# Reading a nanobody interface on an FCP1 homology domain, mutation by mutation

The target is an FCP1 homology domain-containing protein from Chloroflexota, possibly just one domain of it. The site combines helical residues, both charged and nonpolar, with nearby loops.

Target sequence: MTTVKKARKYKPLLSLDFDGVLHWYRNGWKGARYIDDEPVPGAVEFVREASQYFRIVVYSSRSSQPGGIEAMQAWMEKYGFPEVKFANDKPKAFLTIDDRAIQFNGTWFDPQELLKFKPWNKPADEED

The binder is a nanobody, and its starting sequence is: EVQLVESGGGLVQAGGSLRLSCVASGITIGDNTLAWYRQPPGNERDWVATITKKRLYYADSVKGRFTVSRDNAKNTLYLQMNSLEPEDTATYYCWDSDNTIWGQGTLVTVSS

Co-folded model of the target and the binder:
Amino acid sequence: MTTVKKARKYKPLLSLDFDGVLHWYRNGWKGARYIDDEPVPGAVEFVREASQYFRIVVYSSRSSQPGGIEAMQAWMEKYGFPEVKFANDKPKAFLTIDDRAIQFNGTWFDPQELLKFKPWNKPADEED
Amino acid sequence: EVQLVESGGGLVQAGGSLRLSCVASGITIGDNTLAWYRQPPGNERDWVATITKKRLYYADSVKGRFTVSRDNAKNTLYLQMNSLEPEDTATYYCWDSDNTIWGQGTLVTVSS
């Protein structure tokens, strides 16, 4: 008699940054409650598809600031994102997507080379 | 089999009004999150308005002039466009977020 594995799907947690990942963020920082750009192309579709495989959490510097989560929730709703959770603290995620991060591979970097880092959505003419 | 079909586009003088319709078939729009987008000639598709189960959202450029609504009995999403400006000239698309499906578009041309 073969044992049929239960259909309960334990989904790992995927942590998504907001600015520079879901939110295109071409207009710079204007406070945690002010979100004035559109989604990165494909973001809505990605989150909807990824929700089939992961539990989705958004973790952003906006999350710990007054009104930040509420602003992100409203912004995501108006652009048609599926409902997601928000984290105030760094989640215990299986994987993180963040535009200002490096996957560590066990070898340290030259710190001076790290100063040259530019996220994908901010050409050289944009300040930090 | 599932489709969204826009209609009601056309030529209108500045200051005029149009009502766009988006009729769904193969699905029931119900409480789905639905939106209108527009693509001006030679430009990217821009968000216009969203209707959810509980809320309405509008782009700043259309607030006070456009109204999004739905009629579930007719399985139809509407966009009432008043005080039209030449900058509103675009192909207008409806979108169902829950089913990730676009309509084919209806052209609106606003002449000065």
């Amino acid at each position: 008699m073969t044992t049929v594995k239960k259909a309960r799907k334990y989904k790992p947690l995927l942590s998504l940054d907001f600015d520079g990942v879901l939110h295109w963020y071409r207009n710079g920082w204007k406070g945690a409650r002010y979100i004035d750009d559109e989604p990165v192309p494909g973001a809505v579709e990605f989150v909807r598809e990824a929700s089939q495989y992961f539990r989705i959490v958004v973790y952003s510097s906006r999350s710990s600031q007054p009104g930040g989560i509420e602003a992100m929730q409203a912004w995501m709703e108006k652009y048609g994102f599926p409902e997601v959770k928000f984290a105030n603290d760094k989640p215990k995620a299986f994987l993180t997507i963040d535009d200002r991060a490096i996957q560590f591979n066990g070898t340290w970097f030259d710190p001076q080379e790290l100063l040259k880092f530019k996220p994908w959505n901010k050409p050289a003419d944009e300040e930090d | 089999e599932v489709q969204l079909v826009e209609s009601g586009g056309g030529l209108v003088q500045a200051g005029g009004s149009l009502r766009l319709s988006c009729v769904a078939s193969g699905i029931t729009i119900g409480d789905n999150t639905l939106a209108w987008y527009r693509q001006p000639p030679g430009n990217e598709r821009d968000w216009v308005a969203t209707i959810t189960k509980k809320r309405l959202y509008y782009a700043d450029s259309v607030k006070g002039r456009f109204t999004v609504s739905r009629d579930n009995a007719k399985n139809t999403l509407y966009l009432q466009m008043n005080s039209l400006e030449p900058e509103d000239t675009a192909t207008y698309y409806c979108w169902d977020s829950d089913n990730t499906i676009w309509g084919q578009g209806t052209l609106v041309t606003v002449s000065s």

Both chains are numbered sequentially, without an antibody numbering scheme. The target's helices contribute V44, E45, R48, A74, E77, K78 and Y79, and its loops contribute E38, G80 and E83. All structures and binding effects here are computed, and none has been tested experimentally.

## 1. S97A

What does S97A do in the nanobody's CDR3? It is predicted to boost binding and becomes the current lead. Serine's side-chain hydrogen bonds to target R48 and the G80 backbone disappear, as does binder W95's contact with G80. Alanine still rests against G80 and keeps the backbone hydrogen bond to R48, suggesting that a small nonpolar group fits better than a hydroxyl.

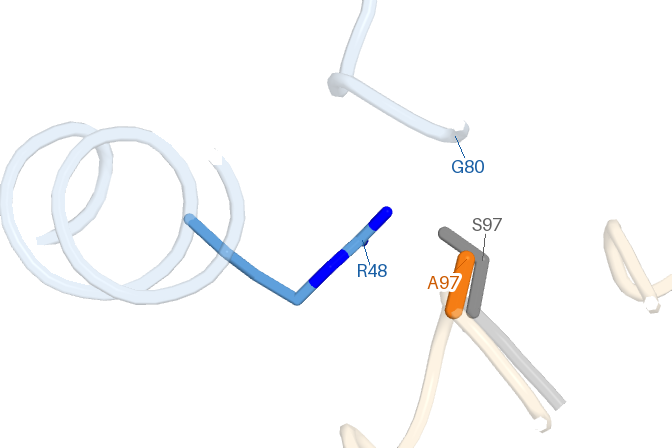
S97A beside target R48 and G80, with the old side chain gray, the new one orange and target residues blue. The close-ups each come from a single predicted structure, whose polar contacts are dashed; the text follows the consensus of the predictions, so the two can differ.

## 2. A97G

How does A97G compare? It comes out far behind in the prediction, with no reliable binding pose. Glycine removes the methyl group lying against target G80 and may also loosen the backbone that bonds to R48.

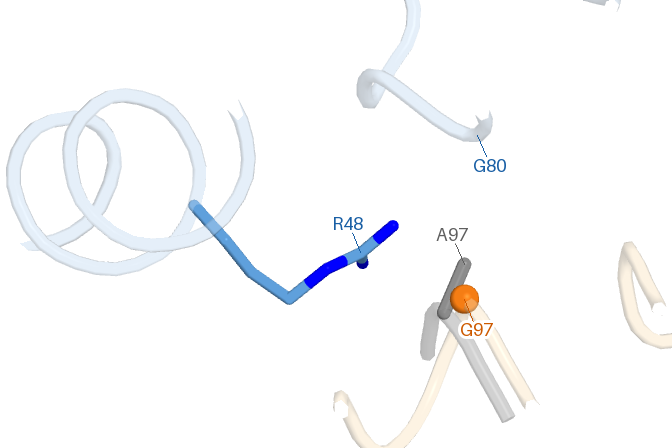
A97G with target R48 and G80.

## 3. K53E

What follows from K53E, a charge reversal in CDR2? The predicted effect is strongly negative, and the complex becomes uncertain. Binder K53 has no consistent target contact, so contacts cannot explain this, though added negative charge may suit a glutamate-rich site poorly.

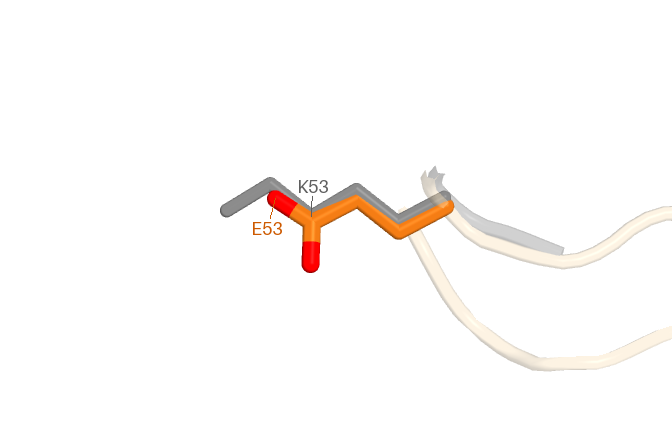
K53E overlaid on the earlier design's pose, with no target residue near enough to draw.

## 4. T52N and D98W

How do T52N in CDR2 and D98W in CDR3 fare together? They are predicted to diminish binding sharply, leaving no dependable pose. In the current lead, T52 sits against target E77, while D98 only grazes R48. Either mutation, or both, could be responsible.

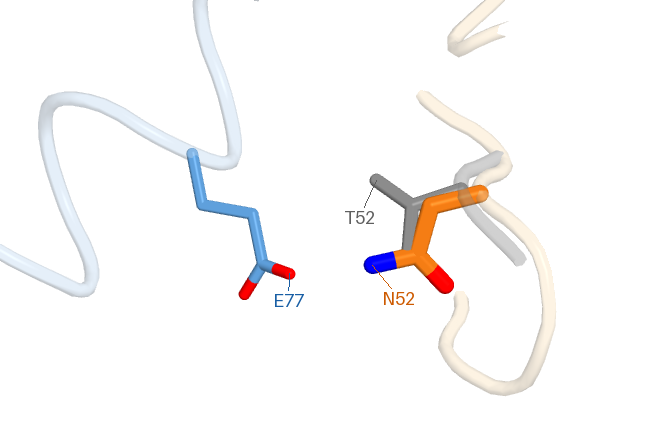
T52N near target E77, overlaid on the earlier design's pose.

## 5. D98Q

And D98Q alone? It falls far behind in the prediction, without a convincing placement on the target. Glutamine is longer than aspartate and neutral, so it may forfeit an attraction to target R48 that the faint contact understates.

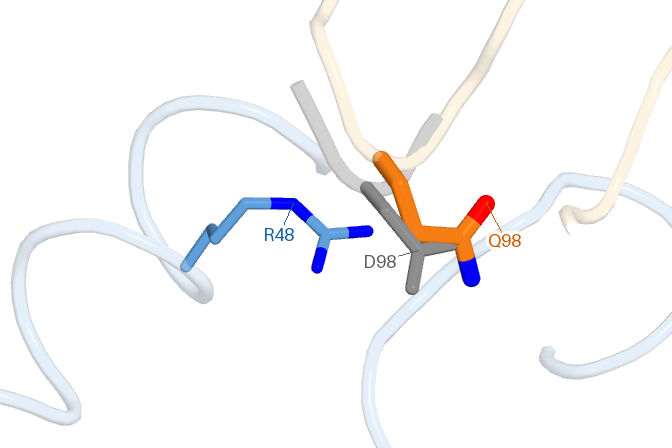
D98Q with target R48.

## 6. D98S

Where does D98S land? Its predicted effect is negative. Serine brushes target R48 just as aspartate does, so the contacts offer no explanation, but the missing negative charge is again a candidate.

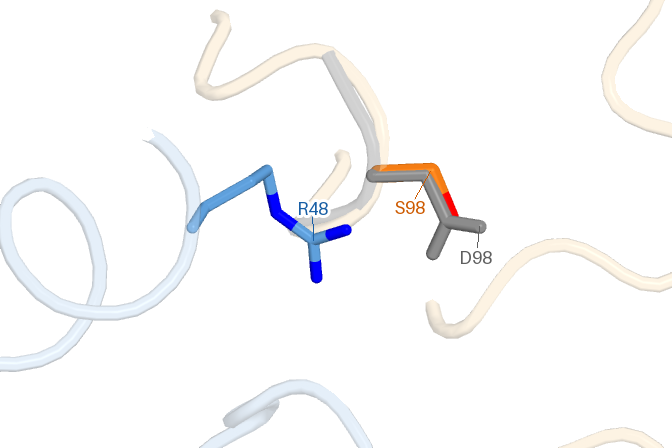
D98S with target R48.

## 7. D98G

What about D98G? It is predicted to diminish binding greatly, and the pose is unresolved. With long, short and absent side chains all trailing aspartate, size alone seems an unlikely cause. D98 may complement target R48 or help shape CDR3.

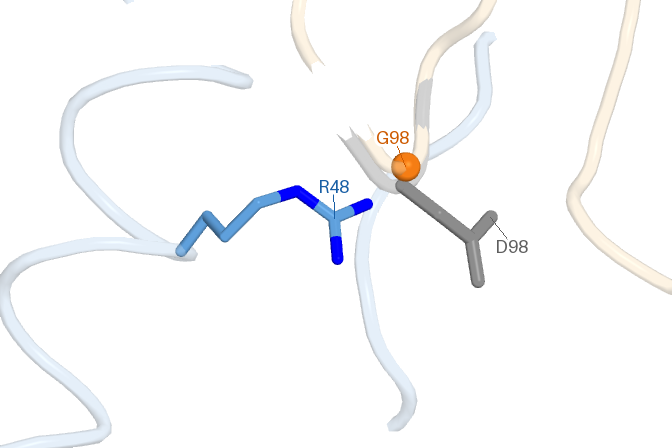
D98G with target R48.

## 8. T50I

What happens with T50I in CDR2? The variant comes out far behind in the prediction and has no trustworthy pose. Binder T50 nestles against target K78 and hydrogen-bonds to its backbone. Isoleucine lacks the hydroxyl and adds bulk, either of which could spoil that fit.

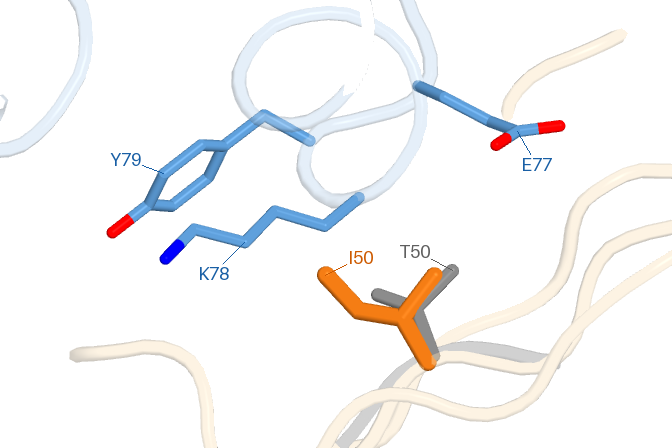
T50I near target E77, K78 and Y79, overlaid on the earlier design's pose.

## 9. Y57F

What does Y57F do in CDR2? It comes out ahead in the prediction and joins A97 in the current lead. The ring still lies against target E77 and K78 but gives up its hydrogen bond to E77. Binder T52 now bonds to that glutamate, and binder R55 moves against it. Removing the hydroxyl may free E77 for better-placed partners.

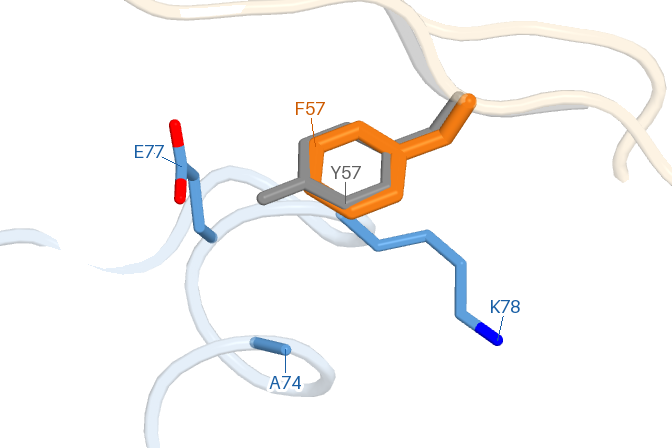
Y57F with target A74, E77 and K78.

## 10. K54Y and T100I

How does pairing K54Y in CDR2 with T100I in CDR3 turn out? The predicted effect is positive, and both mutations are carried forward. Binder K54 had packed against target E77 and formed a salt bridge with E83, whereas Y54 hydrogen-bonds to E83. I100 keeps threonine's contact with target E45 and also reaches R48, plausibly covering the nonpolar stems of these charged residues. The credit cannot be divided between the two.

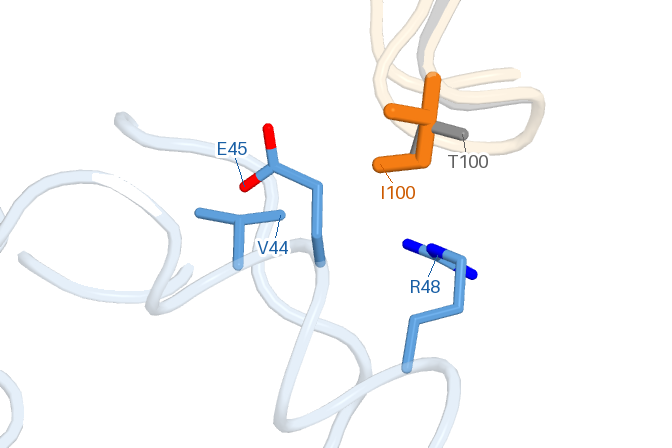
T100I with target V44, E45 and R48.

## 11. Y54W and F57L

What comes of combining Y54W and F57L? Together they are predicted to diminish binding severely, with no credible pose. Tryptophan lacks the hydroxyl that Y54 offers target E83. Leucine replaces the flat F57 ring, which in the current lead spans target A74, E77 and K78. Either loss could matter.

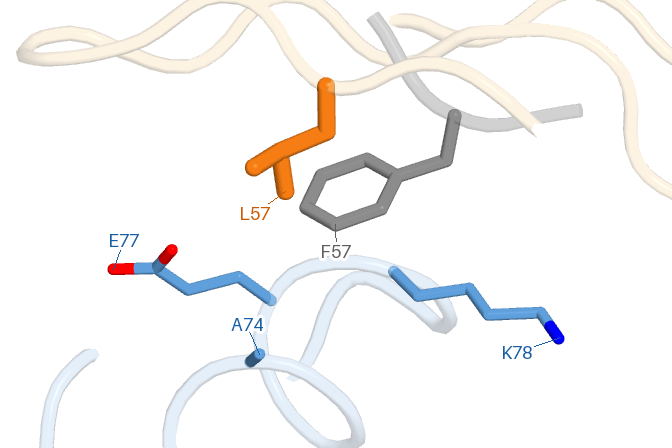
F57L with target A74, E77 and K78.

## 12. T33N

How does T33N in CDR1 fare? It comes out behind in the prediction. Asparagine trades threonine's packing on target G80 for a hydrogen bond to the E77 backbone. Binder R55 also reaches target A74, and binder E44 no longer sits near the like-charged target E38. These apparent gains fall short, perhaps because a close fit at G80 matters more.

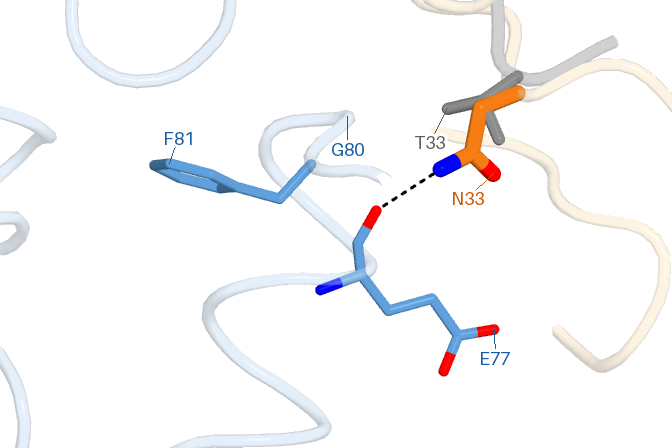
T33N with target E77, G80 and F81.

## 13. I100Y

What is the effect of I100Y? It is predicted to diminish binding. Tyrosine still touches target E45 and adds a hydrogen bond to it, but loses contact with R48, while binder T33 slips off G80. Isoleucine's compact shape seems to seat the nanobody better.

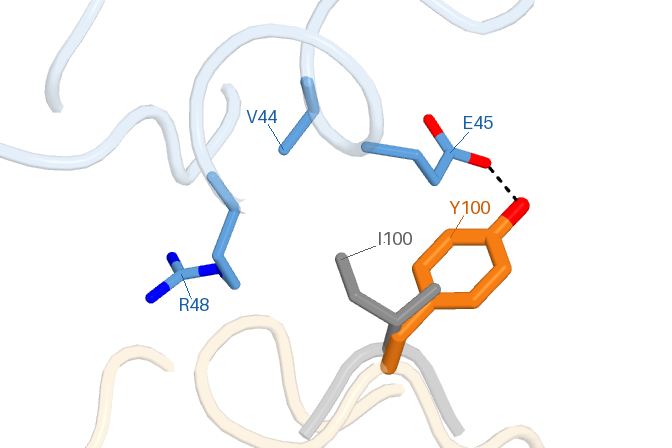
I100Y with target V44, E45 and R48.

## 14. A97V

How does A97V perform? The predicted effect is heavily negative, and no clear pose emerges. Valine is nonpolar like alanine, but its branches may crowd target G80 and disturb the backbone hydrogen bond to R48.

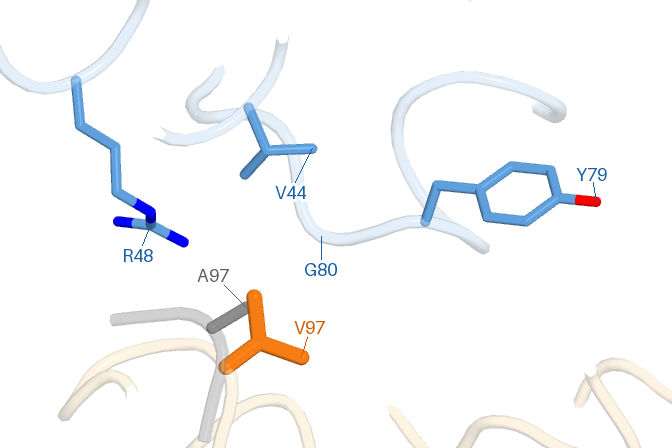
A97V with target V44, R48, Y79 and G80.

## 15. Y54N and F57Y

What do Y54N and F57Y do together? The pair comes out behind in the prediction. The shorter N54 loses target E83 and finds no stable partner. Y57 regains its hydrogen bond to target E77 but no longer touches A74. Binder T52 loses its bond to E77, R55 its packing there, and T33 its contact with G80. The changes around E77 mirror trial 9, though Y54N may share the blame.

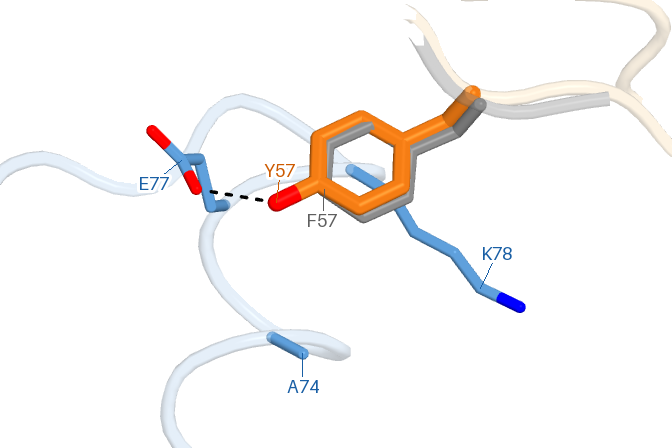
F57Y with target A74, E77 and K78.

## 16. A97D

Where does A97D leave the design? Far behind in the prediction, with its position on the target undetermined. Aspartate might be expected to pair with target R48, but alanine's place against G80 is probably too cramped for a larger, charged group.

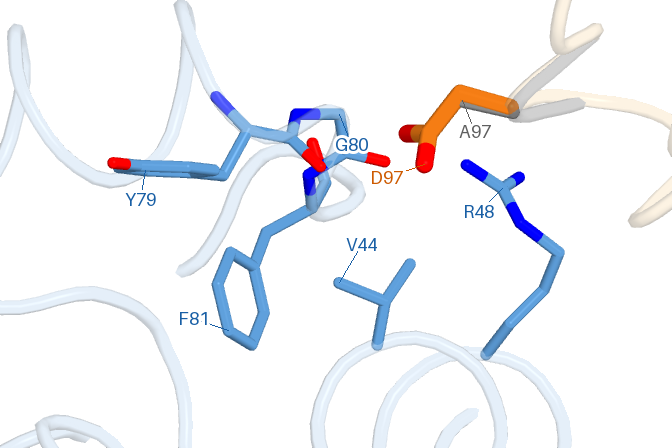
A97D near target V44, R48, Y79, G80 and F81, overlaid on the earlier design's pose.

## 17. F57N

What results from F57N? It is predicted to diminish binding markedly, and the modeled complex is unreliable. A small polar amide presumably cannot replace the broad ring lying across target A74, E77 and K78.

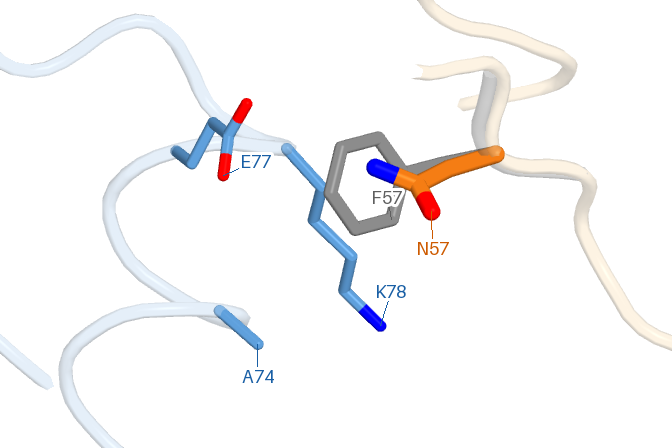
F57N near target A74, E77 and K78, overlaid on the earlier design's pose.

## What this target wants from a binder

The best design is the one from trial 10, carrying K54Y, Y57F, S97A and T100I. It comes out far ahead of the start in the prediction, with a confidently modeled interface.

Final sequence: EVQLVESGGGLVQAGGSLRLSCVASGITIGDNTLAWYRQPPGNERDWVATITKYRLFYADSVKGRFTVSRDNAKNTLYLQMNSLEPEDTATYYCWDADNIIWGQGTLVTVSS

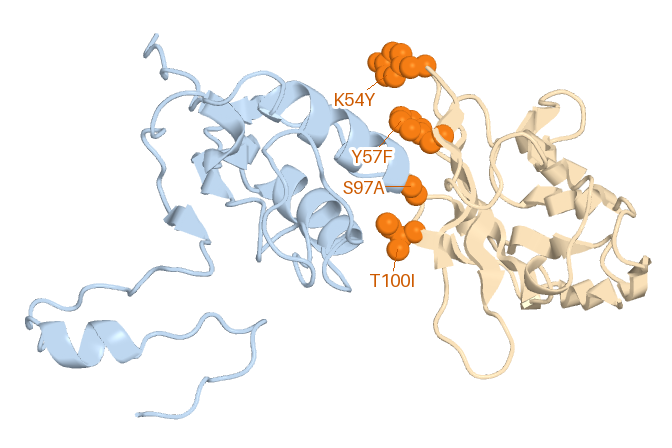
The whole final complex, with the target pale blue, the binder pale orange and side chains that differ from the start as orange spheres.

In CDR2, the predictions favor phenylalanine at 57, an aromatic ring without a hydroxyl, across target A74, E77 and K78. Beside it, binder T50 hydrogen-bonds to the K78 backbone, T52 hydrogen-bonds to E77, and R55 forms a salt bridge with E77. Binder Y54 reaches target E83, although its contribution is never isolated.

Against target G80, they favor small side chains: threonine at binder position 33 and alanine at 97, whose backbone bonds to R48. Position 100 suits isoleucine, lying across target E45 and R48. Binder W47 covers target K78 and Y79, and W95 covers V44, but neither is varied.

The predictions argue against shrinking, enlarging or charging A97, against isoleucine at 50, and against losing the ring at 57. They also favor keeping binder K53 and D98, despite their having little or no target contact. Above all, they discourage trading close packing for a new hydrogen bond, as at positions 33 and 100.